Biochemist: The target is a STAS domain-containing protein from a Planctomycetales bacterium, with this sequence: MKRRNVLDIDLLDDAIFVTPKQNIGSLMDLELRDACAELNKVVDDNQVRYAIVDLAHLNYFGSSVLDWMISLWKHVKLQNGGLALCNVSPVGMEILQTSNLDSRWTIAGTRAEALAKLRENEPADSE

The starting design is a 76-residue minibinder: NEEIIEELISMVEELFKEASKIIYQIKERGEASEEEIRRIRSLIKDIKIIIAMLVKKGVDTSVYRQKLREIEDFLN

A model of the two together, with the target as the first chain:
């Protein structure tokens, strides 16, 4: 099996920017699970608080991608952080609304805007 | 809104094409791997979501529901 790089990852301080590539929707379930496990390890090892998922390359994302984003969200919540999305397509927004996730996650137009919104919502219990 | 419907139709057709390809490969080999079965189940879940979205938008999905039943029957 050829190894494929399906996520672009950029770590900055306590934030991670994750950009799924165009080919992620054609992956067999095992390949997606391996990529997600590697990402979760980076999050845990670097105590990442904020995850920004940039959906610029995906017109559509299925249940496997949703499940991955939920897992990532749970990981960063353990650090009193959160998950935000940016560059969400109109179809992507419909998927989030149908799944009742559009009210649970921050959605912004850009990566920088997404991170800024997450930082504004710092949990009070960190004091 | 017509652009969203066109995209949903294109997507559901791509999902059916992938499911058909996997099913063809399984039939050719005479057995299914665990990964292929999980992929088909994931495709079924995604197709159901897209059909629900199309129904909410007033699109006739009868052809897609019949194709979905054929895939589900294959797994039984």
């Amino acid at each position: 099996m050829k190894r494929r790089n399906v996520l672009d990852i950029d770590l900055l301080d306590d934030a991670i920017f994750v950009t799924p590539k165009q080919n992620i929707g054609s992956l067999m379930d095992l390949e997606l699970r391996d990529a997600c496990a590697e990402l979760n390890k980076v999050v845990d090892d670097n105590q990442v608080r904020y995850a920004i998922v940039d959906l610029a390359h995906l017109n559509y994302f299925g249940s496997s991608v949703l499940d991955w984003m939920i897992s990532l969200w749970k990981h960063v919540k353990l650090q009193n952080g959160g998950l935000a999305l940016c560059n969400v397509s109109p179809v992507g927004m419909e998927i989030l609304q149908t799944s009742n996730l559009d009210s649970r996650w921050t959605i912004a137009g850009t990566r920088a805007e997404a991170l800024a919104k997450l930082r504004e919502n710092e949990p009070a219990d960190s004091e | 809104n017509e652009e969203i419907i066109e995209e949903l139709i294109s997507m559901v057709e791509e999902l059916f094409k992938e499911a058909s390809k996997i099913i063809y490969q399984i039939k050719e080999r005479g057995e299914a791997s665990e990964e292929e079965i999980r992929r088909i189940r994931s495709l079924i879940k995604d197709i159901k979501i897209i059909i629900a979205m199309l129904v909410k938008k007033g699109v006739d999905t009868s052809v897609y529901r019949q194709k979905l039943r054929e895939i589900e029957d294959f797994l039984n």

Where do they meet?

Structural biologist: The binder's first helix faces target N59, Y60, P90 and V91. Its second runs from around target D29, past G62, S63 and S64, to the helix bearing E94, I95 and T98. All structures and binding effects here are computed estimates, which only experiments could confirm. Each step edits the binder and is compared with the reference, the best design so far.

Biochemist: Take K56->R first. That second-helix lysine has no lasting contact with the target.

Structural biologist: Predicted binding is about the same. Arginine reaches target T98 and hydrogen-bonds to it, while binder E35 loses its hydrogen bonds to the target backbone at D29 and L30. The starting design remains the reference.

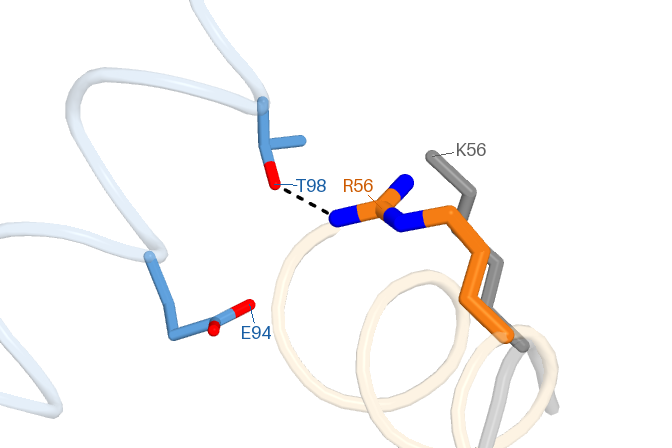
K56->R near target E94 and T98, with the old side chain gray, the new one orange and target residues blue. These views use one predicted model apiece and draw its polar contacts as dashes; some don't hold up in repeat predictions, and the text doesn't count them.

Biochemist: What about K45->R, where the lysine rests against target S63?

Structural biologist: Predicted affinity holds level. Arginine keeps that contact and adds a salt bridge to target D67, but E35's backbone bonds again disappear. An exposed ion pair may earn little in competition with water. We keep lysine.

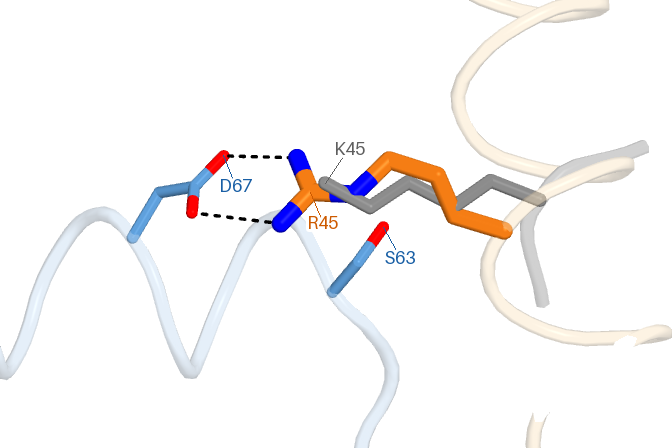
K45->R beside target S63 and D67.

Biochemist: Next is L8->F + S42->T. L8, in the first helix, grazes target V91, and S42, in the second, hydrogen-bonds to target S64.

Structural biologist: The pair is computed to be neutral and is not kept. Phenylalanine lies across target V91, E94 and I95, but threonine gives up the hydrogen bond, and binder E7 loses contact with V91. Gains and losses may cancel.

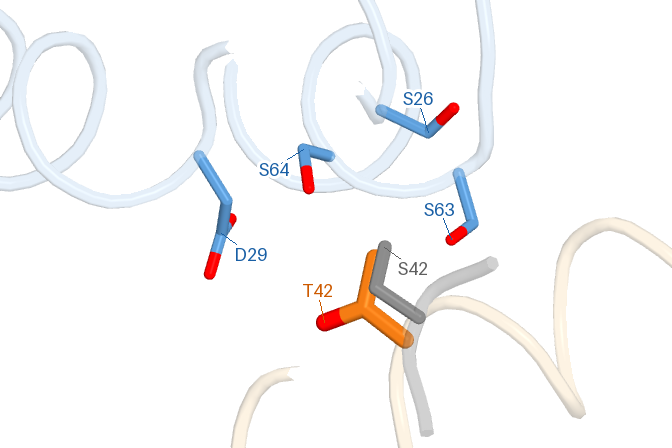
S42->T with target S26, D29, S63 and S64.

Biochemist: And R39->Q + K45->E? R39 hydrogen-bonds to the target's G25 backbone and leans on its M28, while K45 touches its S63.

Structural biologist: Together they are expected to hurt, so both are dropped. The binder's placement becomes uncertain, leaving no new contacts to read. Glutamate could be repelled by target D67, but losing the arginine may matter too.

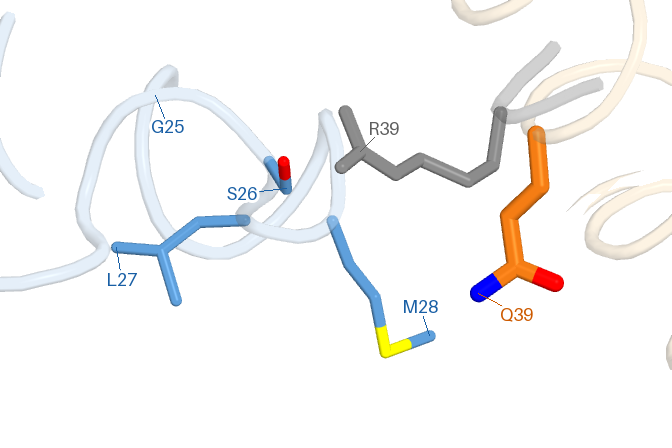
R39->Q near target G25, S26, L27 and M28.

Biochemist: What does D46->G do? The aspartate sits against target G62 and hydrogen-bonds to Y60 and S63, including the S63 backbone.

Structural biologist: Predicted affinity falls, and no reliable arrangement of the complex emerges. Glycine removes the carboxylate that accepts those bonds, and it also tends to destabilize helices. Aspartate stays.

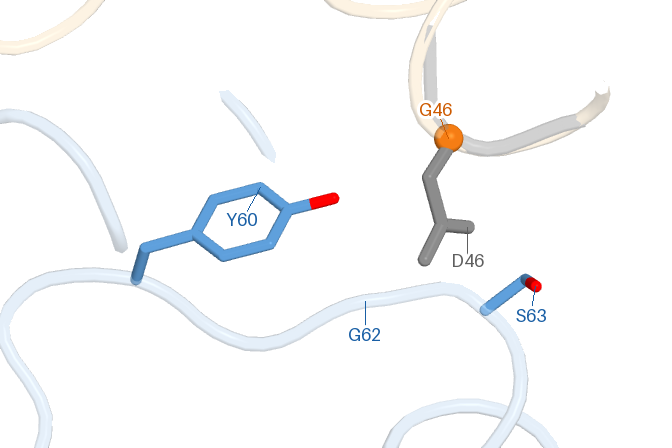
D46->G, laid onto the earlier design's pose, with target Y60, G62 and S63.

Biochemist: E36->K reverses a second-helix charge that has no persistent partner on the target.

Structural biologist: It makes no appreciable difference to predicted binding and is left behind. Lysine finds no partner either, so this position probably faces mostly solvent.

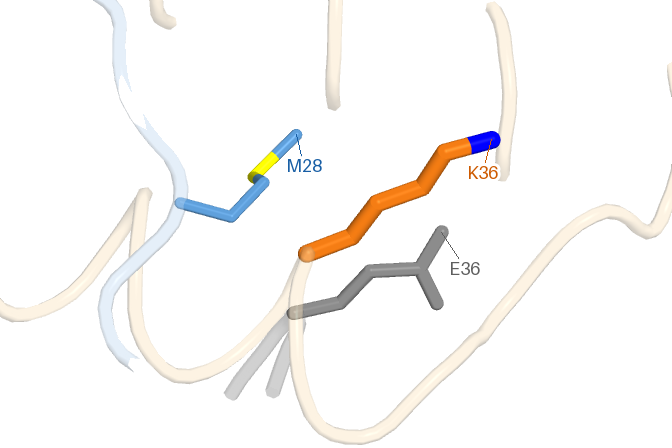
E36->K with target M28.

Biochemist: How does K45->H fare, replacing the lysine beside target S63?

Structural biologist: It is computed to be unfavorable, with the binding geometry left unresolved. Histidine is shorter and mostly uncharged. Since arginine is tolerated, I infer that a long, positive side chain suits this spot near target D67. The reference stands.

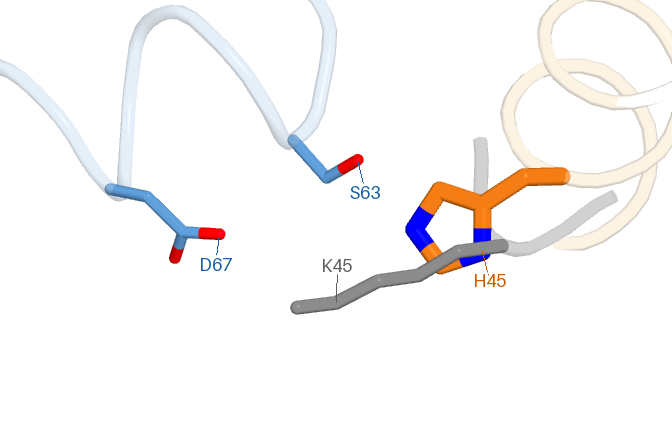
K45->H beside target S63 and D67.

Biochemist: Then K57->R, at the second-helix lysine that forms a salt bridge with target E94?

Structural biologist: Predicted binding is weaker, so lysine stays. The model cannot place this variant with confidence. The charge is unchanged, so perhaps the broader guanidinium group fits poorly, but no contacts are available to show it.

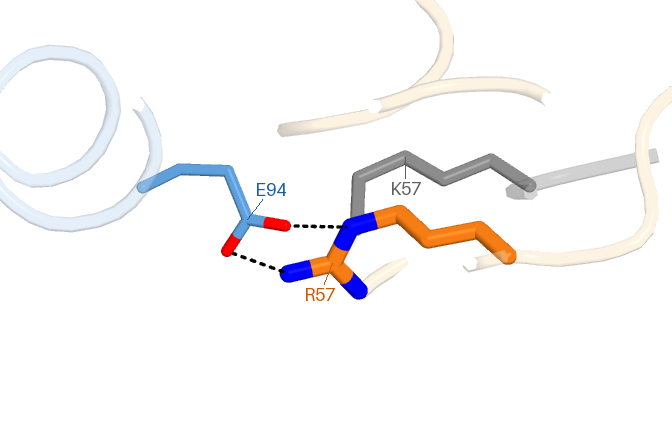
K57->R next to target E94.

Biochemist: S42->Y puts an aromatic ring where serine hydrogen-bonds to target S64. What follows?

Structural biologist: Computed affinity hardly moves, and the edit is not adopted. Tyrosine lies against target S63 and S64 without the hydrogen bond. There seems to be room here, and serine's bond looks replaceable.

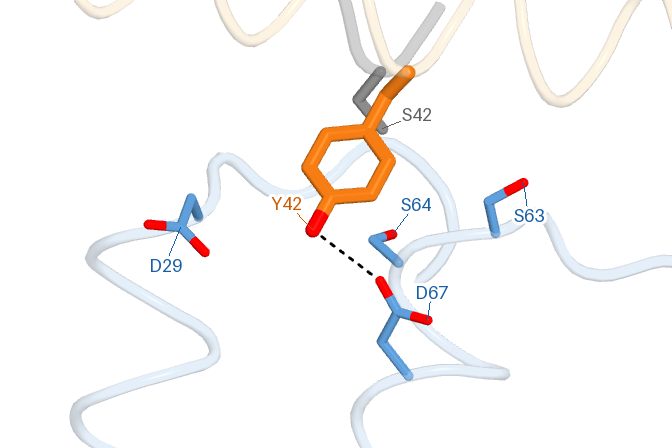
S42->Y with target D29, S63, S64 and D67.

Biochemist: In the first helix, M11 touches target N59, Y60 and V91. What about M11->I?

Structural biologist: Predicted affinity rises, and this becomes the reference. Isoleucine's contact narrows to target Y60, so more contact isn't the explanation. A stiffer hydrophobic side chain may lose less freedom on settling against the ring. E35's backbone bonds vanish here too, suggesting they are dispensable.

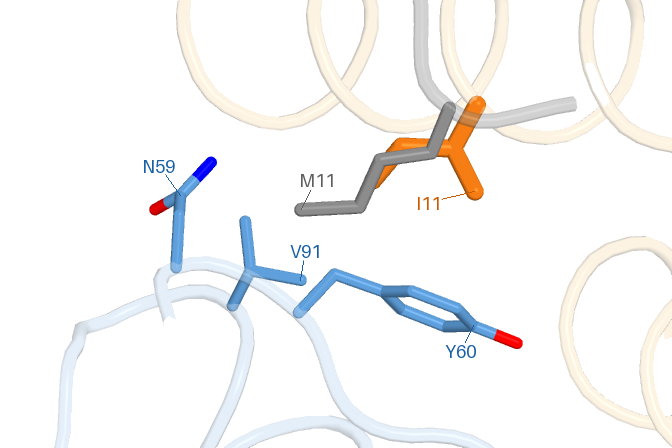
M11->I with target N59, Y60 and V91.

Biochemist: On that background, consider D46->N. The aspartate still meets target G62 and hydrogen-bonds to Y60 and S63.

Structural biologist: Predicted binding is far weaker, no dependable placement is found, and the edit is rejected. Asparagine keeps the size but loses the charge and swaps an acceptor oxygen for a donor. Taken with glycine, this suggests that the target's hydroxyls and backbone NH need the carboxylate itself.

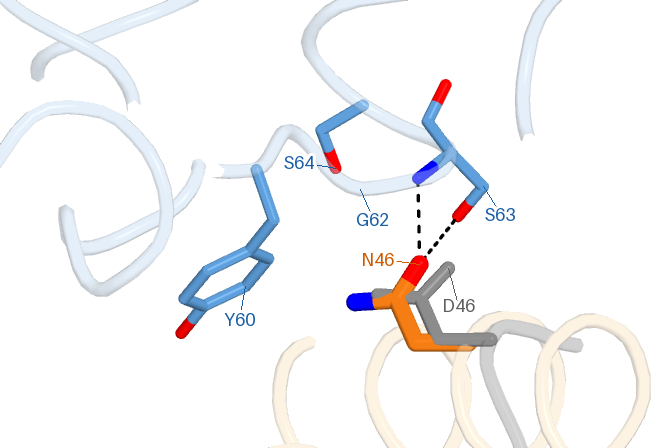
D46->N with target Y60, G62, S63 and S64.

Biochemist: What happens with I4->L, where the first-helix isoleucine touches target P90?

Structural biologist: Expected binding is essentially unchanged, as is the reference. Leucine shifts toward target V91 and E94, apparently trading one small patch for a comparable one.

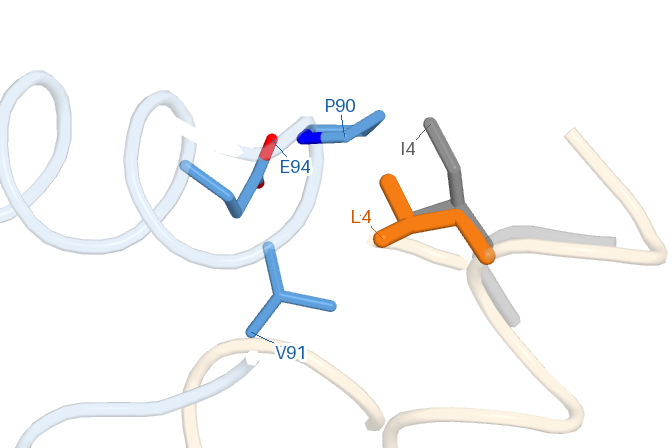
I4->L with target P90, V91 and E94.

Biochemist: Binder R38, in the second helix, lies near another positive charge, target R33. And R38->E?

Structural biologist: The reversal is computed to be neutral, although glutamate forms a salt bridge with R33. Water may screen these charges, and target D29 nearby could offset the gain. Arginine is retained.

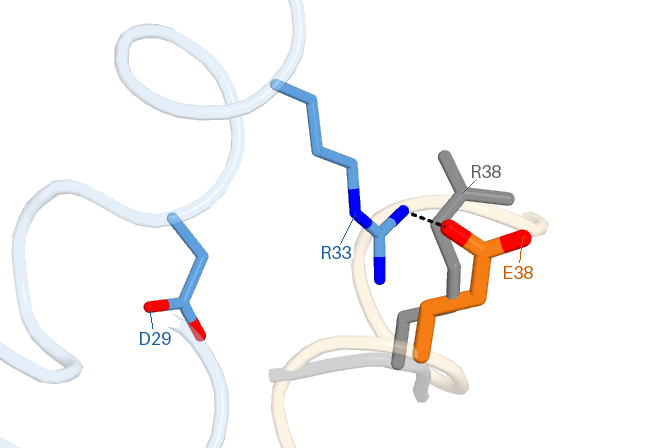
R38->E near target D29 and R33.

Biochemist: Now I4->L + S42->T, changing the residues that touch target P90 and hydrogen-bond to target S64, respectively.

Structural biologist: This combination is expected to help, and both edits enter the reference. Leucine again meets target V91 and E94, while threonine only brushes D29, S63 and S64. Leucine alone is neutral, as is threonine paired with L8->F, so the gain may need both. The contacts don't explain it.

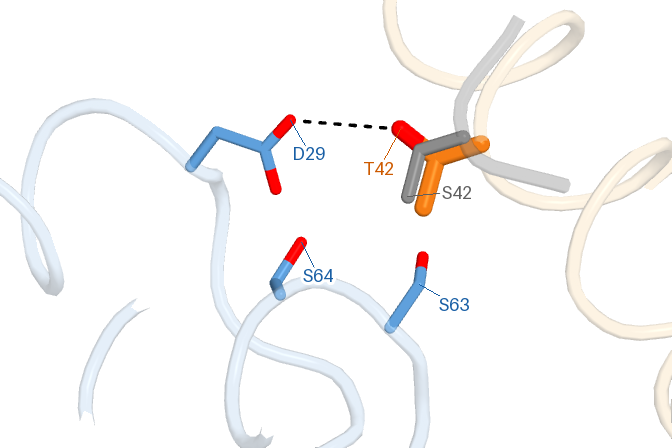
S42->T with target D29, S63 and S64.

Biochemist: What of E7->L + I49->R? Here E7 hydrogen-bonds to target N59 and touches V91, and I49, in the second helix, skims target T98.

Structural biologist: Predicted affinity drops, and neither is kept. Leucine holds on to V91 but cannot bond to N59. Arginine hydrogen-bonds to target S63 and lies against I95, while binder M53 loses contact with T98. The missing N59 bond or a bulky charge beside a hydrophobic patch could be responsible.

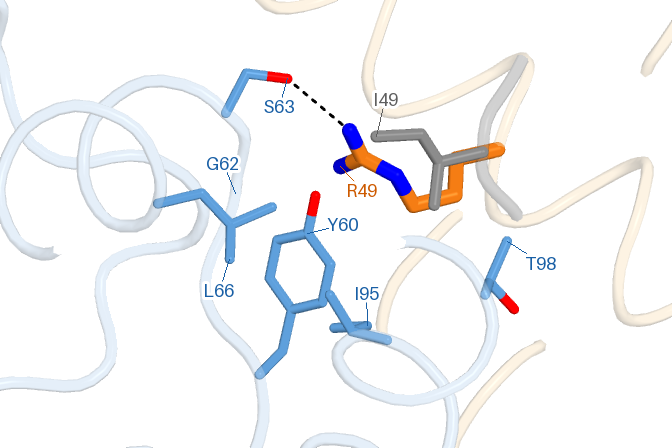
I49->R with target Y60, G62, S63, L66, I95 and T98.

Biochemist: M53, in the second helix, lies against target E94, I95 and T98. How does M53->I do?

Structural biologist: Predicted binding is much stronger, making this the new reference. Isoleucine touches the same residues, so the partners alone don't account for it. Its compact, branched shape may fit that helix face more snugly than flexible methionine.

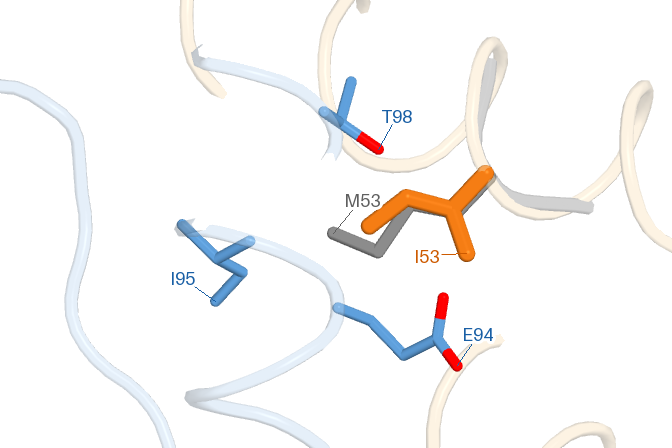
M53->I against target E94, I95 and T98.

Biochemist: And K45->R in this setting, where the lysine has a salt bridge to target D67?

Structural biologist: Predicted affinity stays put. Arginine preserves the bridge and touches target S63, and binder R39 pairs with target D29. Either long cation seems adequate, and lysine remains.

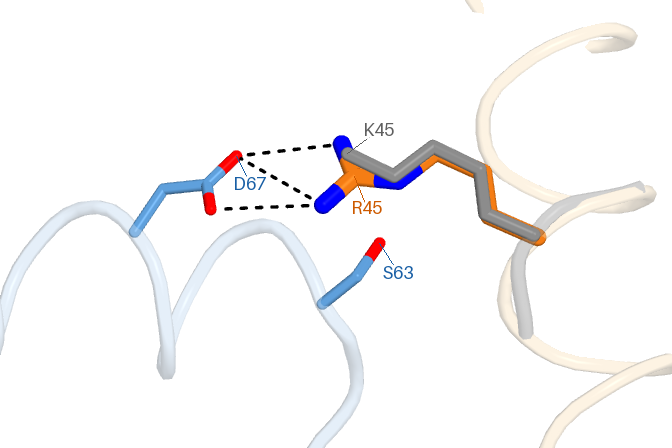
K45->R with target S63 and D67.

Biochemist: What about K45->R + K56->R? K45 pairs with target D67, and K56 makes only glancing contact with target T98.

Structural biologist: Again the computed effect is negligible, so neither is carried forward. R45 contacts target D67 and S63, while R56 forms a salt bridge with E94 and a hydrogen bond with T98. These extra polar contacts may just repay the cost of shedding water.

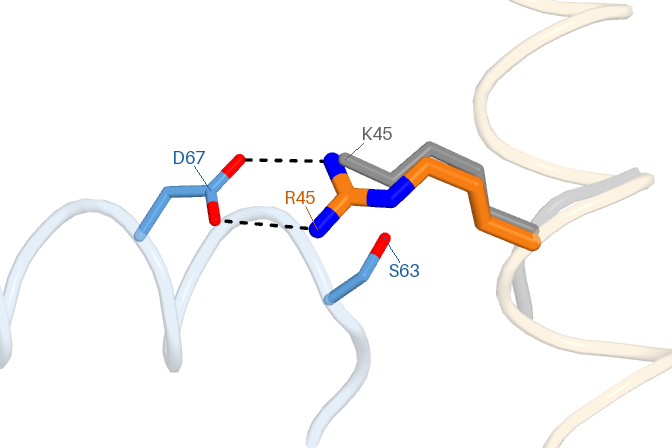
K45->R, from the paired edit, with target S63 and D67.

Biochemist: Which design is best overall?

Structural biologist: The one carrying I4->L + M11->I + S42->T + M53->I. Its predicted binding is far stronger than the start's, and its interface is confidently modelled. Its sequence is: NEELIEELISIVEELFKEASKIIYQIKERGEASEEEIRRIRTLIKDIKIIIAILVKKGVDTSVYRQKLREIEDFLN

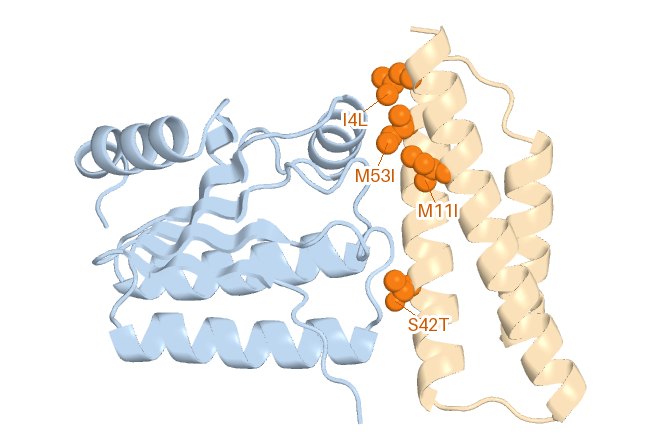
The final complex, with the target pale blue, the binder pale orange and side chains that differ from the start as orange spheres.

Biochemist: So what does this target want from a binder?

Structural biologist: The predictions favor a carboxylate at binder position 46, hydrogen-bonded to target Y60 and S63, with compact hydrophobic residues on either side: I11 against target Y60 and V91, and especially I53 against E94, I95 and T98. Binder L4, favored together with T42, covers target P90, V91 and E94. Around these, they favor lysine at 57 for target E94 and lysine or arginine at 45 for target D67. Binder E7, bonded to target N59, may be worth preserving, though it is never changed alone.

They argue against glycine or asparagine at 46, histidine at 45 and arginine at 57, and against the pairs R39->Q + K45->E and E7->L + I49->R. Extra salt bridges at the rim bring little predicted gain, so the fit of the hydrophobic side chains looks the better place to seek it.